# Mutating a nanobody against a CSD domain-containing protein

The target was a CSD domain-containing protein from Actinomycetes, possibly a single domain of it.

Target sequence: MPTGRVKWYDAQKGYGFVTSDEGGDVFLPKNALPEGVTDLKSGQRIEFGVVDSRKGAQAMGVTLLEAPPSVAELRRRPPRSCTASSRI

Starting nanobody, numbered sequentially along the chain: QVQLVESGGGLVQAGDSLRLSCAASGRTSSIFFMGWFRQAPGKERERVASIKIFFGDTDYADSVKGRFTISRDNAKRTLYLQMNTLKPEDTAVYYCAAQDTDRRWYWGQGTQVTVSS

This is the structural model for those sequences.
Amino acid sequence: MPTGRVKWYDAQKGYGFVTSDEGGDVFLPKNALPEGVTDLKSGQRIEFGVVDSRKGAQAMGVTLLEAPPSVAELRRRPPRSCTASSRI
Amino acid sequence: QVQLVESGGGLVQAGDSLRLSCAASGRTSSIFFMGWFRQAPGKERERVASIKIFFGDTDYADSVKGRFTISRDNAKRTLYLQMNTLKPEDTAVYYCAAQDTDRRWYWGQGTQVTVSS
Repeated sequence: MPTGRVKWYDAQKGYGFVTSDEGGDVFLPKNALPEGVTDLKSGQRIEFGVVDSRKGAQAMGVTLLEAPPSVAELRRRPPRSCTASSRI
Repeated sequence: QVQLVESGGGLVQAGDSLRLSCAASGRTSSIFFMGWFRQAPGKERERVASIKIFFGDTDYADSVKGRFTISRDNAKRTLYLQMNTLKPEDTAVYYCAAQDTDRRWYWGQGTQVTVSS
């Protein structure tokens, strides 16, 4: 699963952008946000899926992440592949 | 860095049609919003029509609804404004504008549209 940081999100307009850790900006639509989440702050760390469309890549299935992993978490990080893109 | 060049302006008579074009070049992949704005002498610049790239949503000023149509050709990176049933009050310099994902604005130099009665 790609990770990145919210570049900006406009709750009134219902969209924003995330800067992927792999580089590039990905469109962040309102329907990608977790249930009950209506706003995101710039710099918020997230994990997300990516769906390619004719208009460009879009984020989906956003999970909010806390601060960067601690040393202990880095030693135990799971071997995870972010290949689950089109879940809906 | 994005460059916008408008074309298609001119002098027409009331009731005529005119089509404006805006050619975009440079790093256009980060553009998410494009639109047409206009400024008449002694007035503030106003939005005429706009389109959000990812949504395809269009929006129009009330004064042009039903007469103007914004569209975009993604392959040519060109924004259009079809202006029908032109009125003298549509006389203005028309500007193409774009906004990137850093929220930076880019503007063309403008094209004059003059509608005589």

All structures and effects described here were predicted by a model, and none was tested in an experiment.

## Design 1

The starting nanobody received I53F, F54Y, T101P and R103T, and predicted affinity was much lower. Originally, binder Phe54 in CDR2 lay against target Phe17, Phe27, Lys55 and Gly56. In CDR3, binder Thr101 hydrogen-bonded to target Lys7 and Asp25 and, through its backbone, to Trp8. Proline lacks both a hydroxyl and a backbone NH, so it may have broken that network. The variant could not be placed reliably, however, and no single mutation could be blamed.

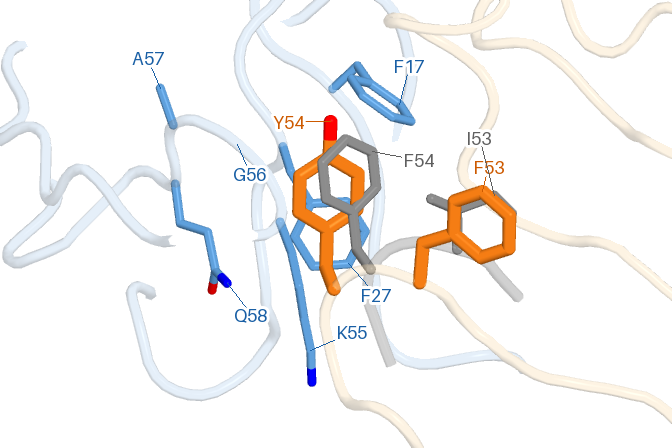
F54Y and I53F near target Phe17, Phe27 and Lys55, with old side chains in gray, new ones in orange and target residues in blue. In every panel, a dashed line is a polar contact in that particular model; the text goes by what most predictions agree on, which may be fewer bonds.

## Design 2

K52E and F55L, both in CDR2 of the starting nanobody, were predicted to stabilize the complex. Binder Lys52 had touched target Tyr15, whereas Glu52 reached both Tyr15 and Phe27. Binder Leu55 kept the old phenylalanine's contact with target Phe27 but gave up Tyr15 and a backbone hydrogen bond to target Lys55. Next door, binder Phe54 gained a contact with target Gln58.

An acid may suit this lysine-rich site better than another lysine, although no new salt bridge appeared and the two mutations were not separated. Both were carried forward in the working design.

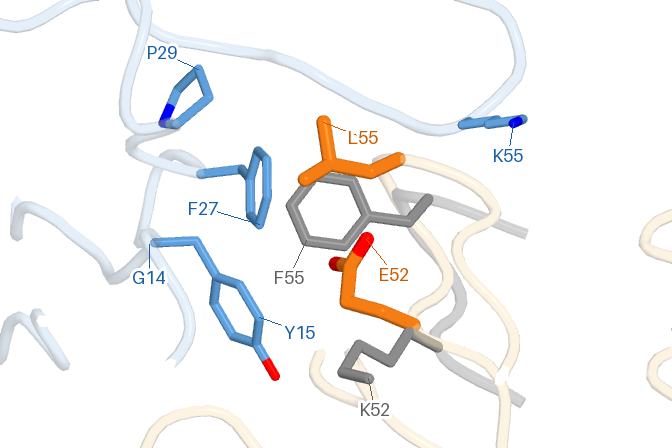
F55L and K52E beside target Tyr15, Phe27 and Lys55.

## Design 3

The calculation strongly disfavored F32E with R103A. Binder Phe32 in CDR1 had nestled among target Trp8, Tyr15 and Phe17, and binder Arg103 had also leaned on that tryptophan. No dependable structure emerged, but a carboxylate is costly to bury among aromatic rings, and alanine would cover little of the tryptophan.

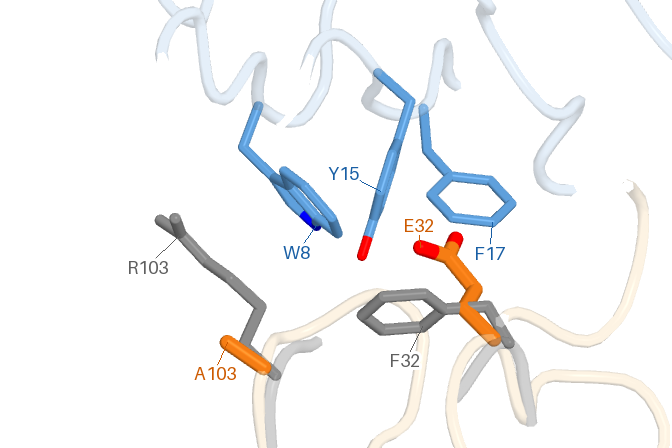
F32E and R103A overlaid on the working design's pose, with target Trp8, Tyr15 and Phe17.

## Design 4

Combining F32D, I53V, F54Q and D102F had a large negative predicted effect. Both binder phenylalanines that met target Phe17 became polar, and the acid that formed a salt bridge with target Lys7 was removed. Any of these losses could have mattered, and the new contacts remained uncertain.

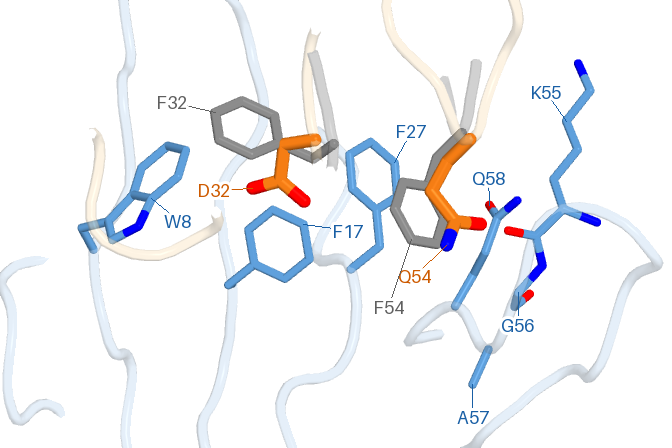
F54Q and F32D superimposed on the working design's pose, near target Trp8, Phe17 and Phe27.

## Design 5

F54M and T101Y were predicted to be very harmful. Methionine is hydrophobic but lacks the flat ring that binder Phe54 presented to target Phe17 and Phe27. Tyrosine may have been too large for the space that binder Thr101 occupied beside target Lys7, Phe17 and Asp25. Without a trustworthy model of the complex, both explanations remained inferences.

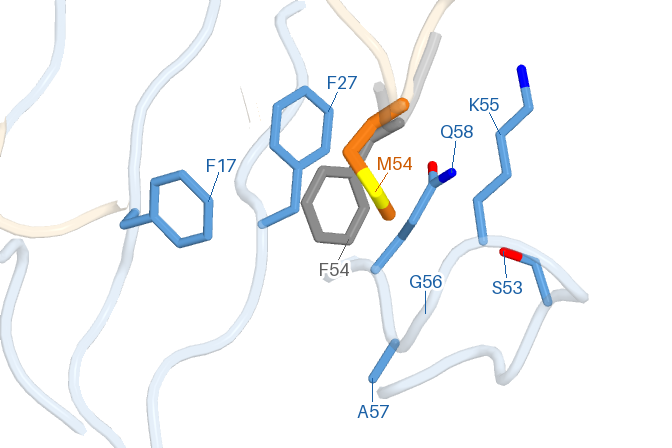
F54M with target Phe17, Phe27, Lys55 and Gln58.

## Design 6

With L55M, T101N, D102S and R103H, predicted affinity was lower. Much of the interface survived: binder Asn101 kept threonine's hydrogen bonds, His103 still rested on target Trp8, and Met55 touched target Tyr15 as well as Phe27. Binder Ser102 replaced the salt bridge to target Lys7 with a hydrogen bond, while binder Glu52 gained a salt bridge to target Lys13 and lost touch with Phe27. These exchanges did not clearly explain the decline.

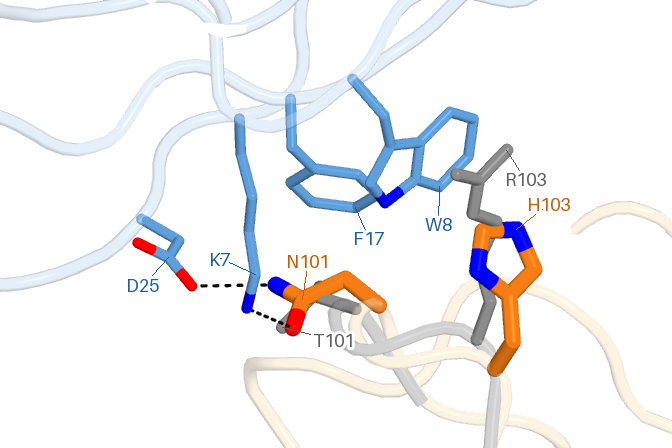
T101N and R103H beside target Lys7, Trp8, Phe17 and Asp25.

## Design 7

The pair T101Q and R103Y was predicted to destabilize the complex severely. Glutamine can form hydrogen bonds, but its longer side chain may have overshot the spot from which binder Thr101 reached target Lys7 and Asp25. The binding geometry was unresolved, so whether the new tyrosine could replace arginine against target Trp8 was unknown.

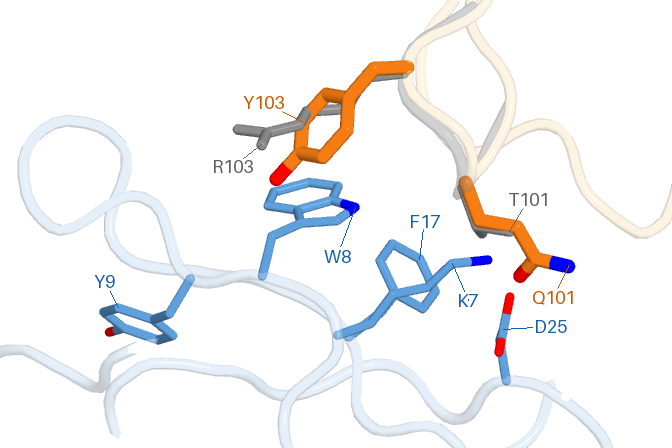
T101Q and R103Y laid over the working design's pose, with target Lys7, Trp8 and Asp25.

## Design 8

F32W, F54Y, L55F and R103P were heavily disfavored, and the calculation found no convincing arrangement. Larger side chains at binder positions 32, 54 and 55 may have crowded the target's aromatic surface, although Phe55 had fitted in the starting nanobody. Proline could also have bent CDR3 away from target Trp8.

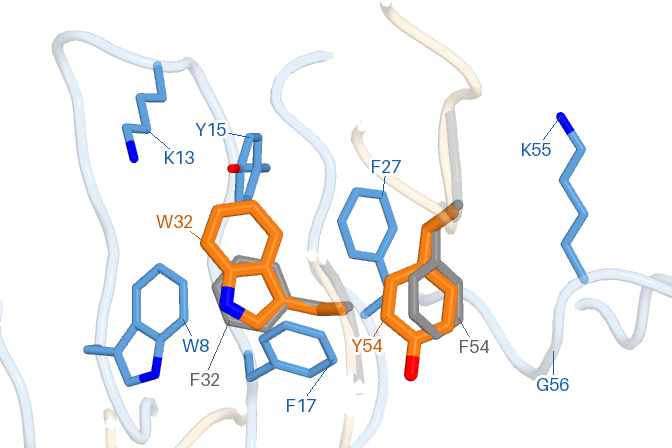
F54Y and F32W mapped onto the working design's pose, near target Trp8, Tyr15, Phe17 and Phe27.

## Design 9

Predicted affinity was far lower after F32W and T101M. Methionine could not supply the side-chain hydrogen bonds of binder Thr101, and tryptophan may have fitted poorly where binder Phe32 met target Trp8, Tyr15 and Phe17. The modelled complex was too uncertain to distinguish these possibilities.

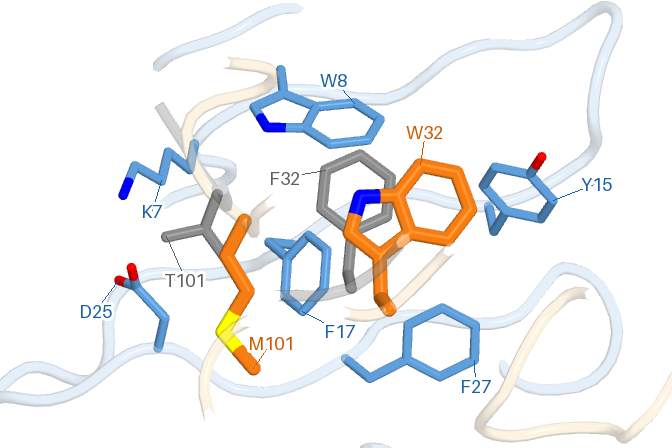
T101M and F32W among target Lys7, Trp8, Tyr15, Phe17 and Asp25.

## Design 10

The predicted effect of E52I, F54G, L55F and R103L was strongly negative. Binder Gly54 only grazed target Lys55 and Gln58, losing the ring's packing against Phe17 and Phe27. Binder Ile52 kept target Tyr15 but lost Phe27, and binder Leu103 stayed on target Trp8. The restored binder Phe55 met target Tyr15, Phe27 and Pro29 and regained its backbone hydrogen bond to Lys55, which apparently did not offset the losses.

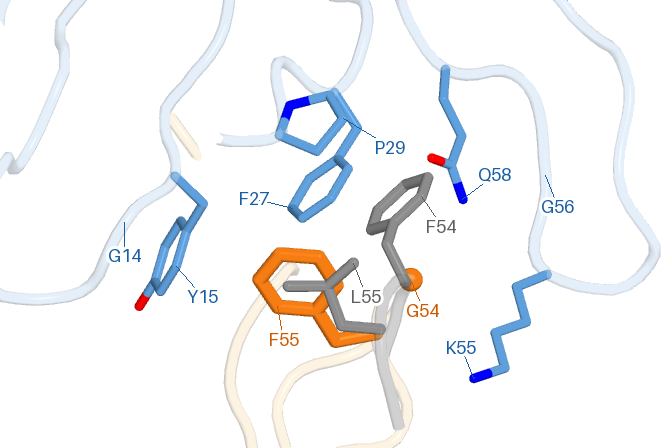
F54G and L55F with target Tyr15, Phe27, Pro29 and Lys55.

## Design 11

E52I, F54G and L55F, this time with D102S, were predicted to be harmful. Binder Gly54 again lacked the ring's packing but made a backbone hydrogen bond to target Gln58. Binder Ile52 retained target Tyr15 and Phe27, binder Phe55 met target Phe27 and Gln58, and binder Ser102 hydrogen-bonded to target Lys7.

The penalty was smaller than in design 10. Keeping binder Arg103, introducing Ser102, or both may have softened it.

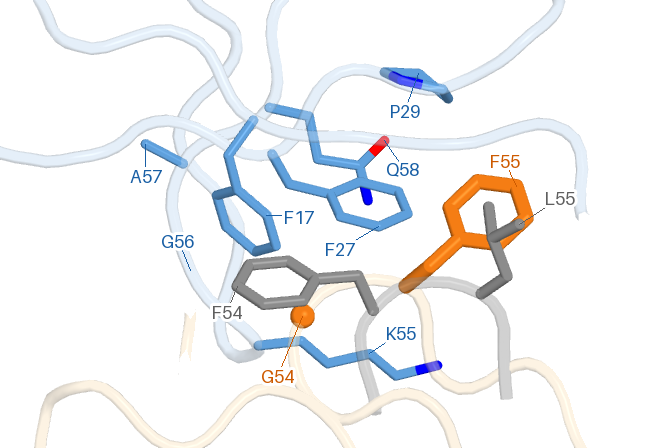
F54G and L55F near target Phe17, Phe27 and Gln58.

## Design 12

Together, E52A, F54Y, G56I and T101I were predicted to destabilize the complex greatly. Binder Ala52 no longer held target Tyr15 or Phe27, and binder Tyr54 lost contact with target Gly56 and Gln58. Binder Ile56, like the glycine before it, merely brushed target Lys55.

Binder Ile101 preserved packing and the backbone bond to target Trp8 but lost the hydrogen bonds to Lys7 and Asp25. This suggested a role for threonine's hydroxyl, though the other mutations clouded the comparison.

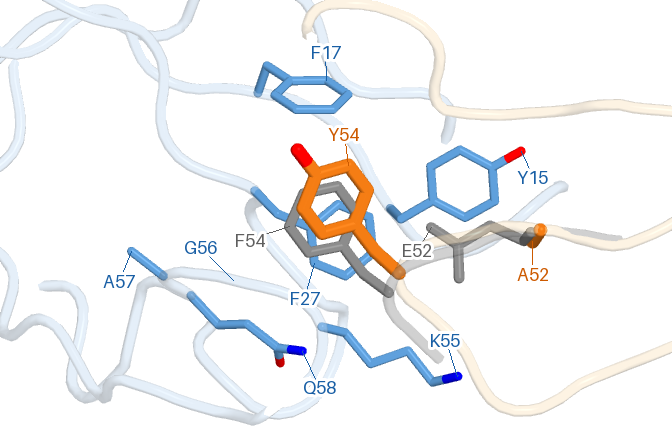
F54Y and E52A beside target Tyr15, Phe17, Phe27 and Lys55.

## Design 13

F54Y with L55P was disfavored by the calculation. Binder Tyr54 gained a hydrogen bond to the backbone of target Lys55 but stopped packing against Phe17, Gly56 and Gln58. Binder Pro55 lost leucine's contact with target Phe27, and binder Glu52 also left that ring while gaining a hydrogen bond to target Tyr15. The new polar bonds seemed a poor trade for the lost packing.

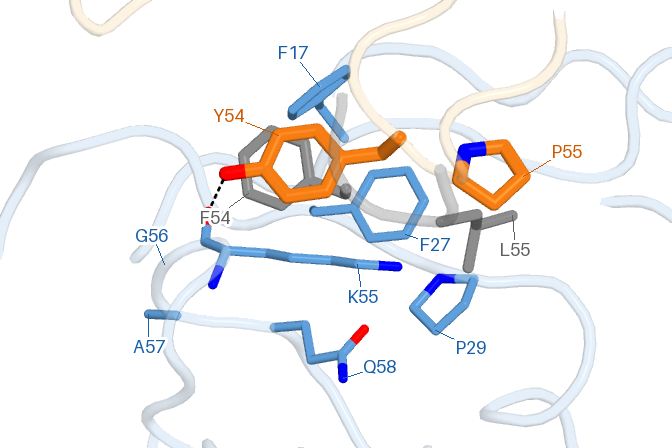
F54Y and L55P with target Phe17, Phe27 and Lys55.

## Design 14

With F33V, G56D, Q99K and D102S, predicted affinity was higher. Binder Gly56 had scarcely reached target Lys55, whereas Asp56 formed a salt bridge with it. Binder Glu52 gave up target Phe27 but gained a salt bridge to Lys13 and a hydrogen bond to Tyr15, a ring that binder Leu55 now touched too. At binder position 102, a hydrogen bond replaced the salt bridge to target Lys7. Neither Val33 nor Lys99 of the binder made a lasting target contact.

Better charge pairing around CDR2 was a plausible explanation, but no variant isolated it. All four mutations joined the working design.

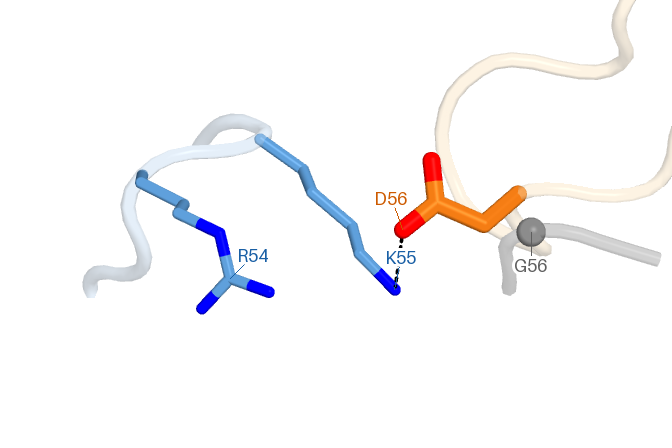
G56D next to target Arg54 and Lys55.

## Design 15

Adding F54V and R103F to the updated working design had a negative predicted effect. Binder Val54 kept target Phe27 and a backbone hydrogen bond to Lys55, but lost the rest of phenylalanine's packing, probably because it was too short. Binder Phe103 lay on target Trp8, as arginine had. Elsewhere, binder Glu52 lost its hydrogen bond to target Tyr15, and binder Thr101 shifted its packing from target Asp25 to Lys7.

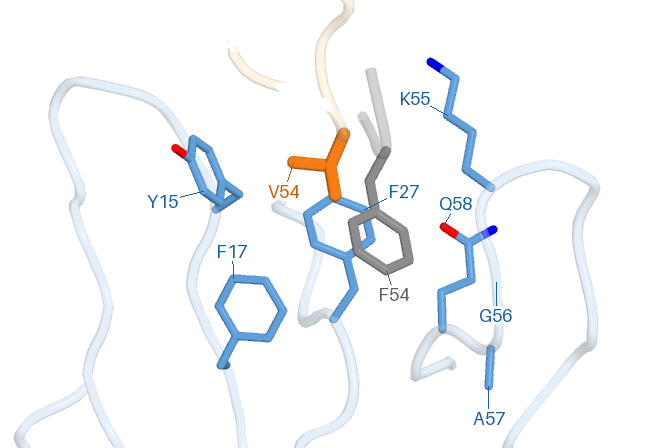
F54V near target Tyr15, Phe17, Phe27 and Lys55.

## Design 16

F32V and T101Y were predicted to be highly harmful, and no clear binding mode was found. Valine probably could not span target Trp8, Tyr15 and Phe17 as binder Phe32 had. As in design 5, tyrosine may have been too bulky for binder position 101.

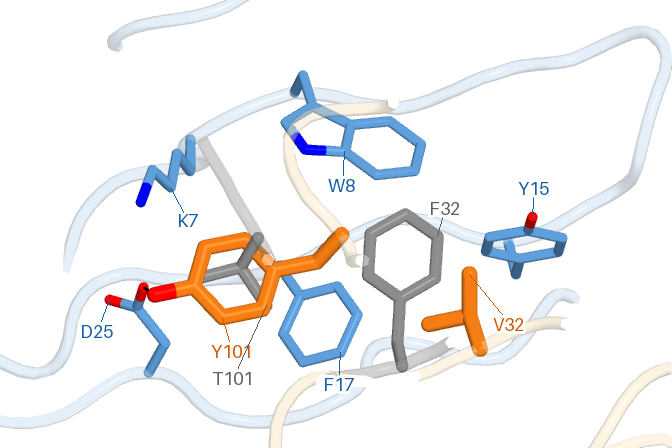
T101Y and F32V with target Lys7, Trp8, Tyr15, Phe17 and Asp25.

## Design 17

E52D, I53V, F54Q and R103E gave much lower predicted affinity, with the nanobody's placement left in doubt. The shorter binder Asp52 may have fallen short of target Lys13 and Tyr15, while Gln54 and Glu103 replaced binder residues that had packed against target rings. Extra negative charge was evidently not enough to satisfy the calculation.

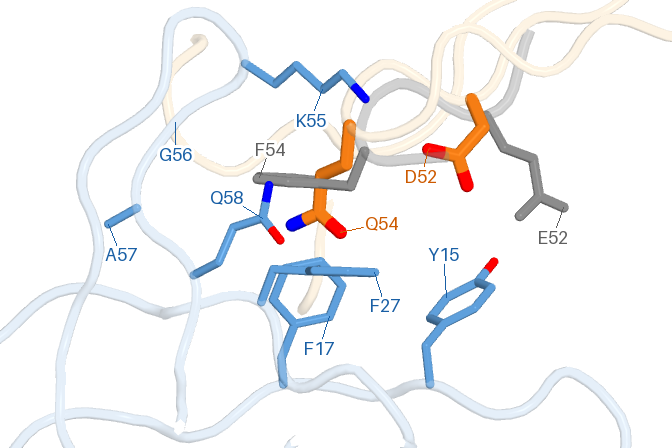
F54Q and E52D overlaid on the working design's pose, beside target Tyr15, Phe17, Phe27 and Lys55.

## The final design and what the target favored

Design 14 was the best overall, carrying F33V, K52E, F55L, G56D, Q99K and D102S. Its predicted affinity was much higher than that of the starting nanobody, and its interface was modelled with moderate confidence.

Final sequence: QVQLVESGGGLVQAGDSLRLSCAASGRTSSIFVMGWFRQAPGKERERVASIEIFLDDTDYADSVKGRFTISRDNAKRTLYLQMNTLKPEDTAVYYCAAKDTSRRWYWGQGTQVTVSS

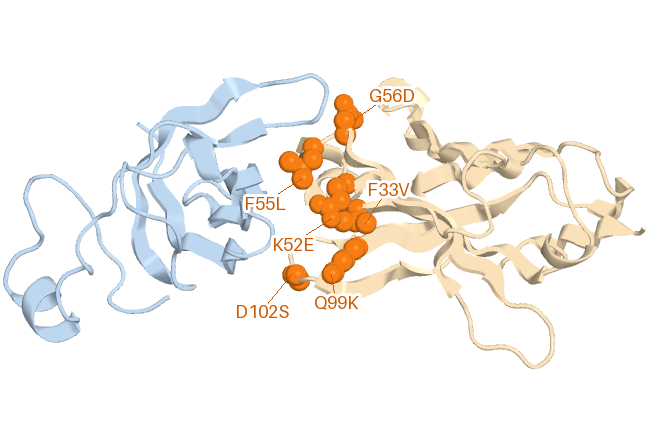
The whole final complex, with the target in pale blue, the binder in pale orange and side chains that differ from the start as orange spheres.

The predictions favored covering the target's aromatic surface with two binder phenylalanines: Phe32 against target Trp8, Tyr15 and Phe17, and Phe54 against target Phe17, Phe27 and the stretch from Lys55 to Gln58. They also favored a small, polar threonine at binder position 101, bonded to target Asp25 and, through its backbone, to Trp8. Binder Arg103 rested on that same tryptophan. Every design that altered one of these four positions fared worse, although always with more than one mutation present.

Around this core, the predictions favored acids at binder positions 52 and 56, facing target Lys13 and Lys55, and a hydrophobic leucine at binder position 55. A salt bridge from binder position 102 appeared dispensable, since serine could still hydrogen-bond to target Lys7. The calculations argued against shrinking, enlarging or adding polarity to the two phenylalanines, placing bulky or nonpolar residues at binder position 101, and introducing proline at the contact positions tried.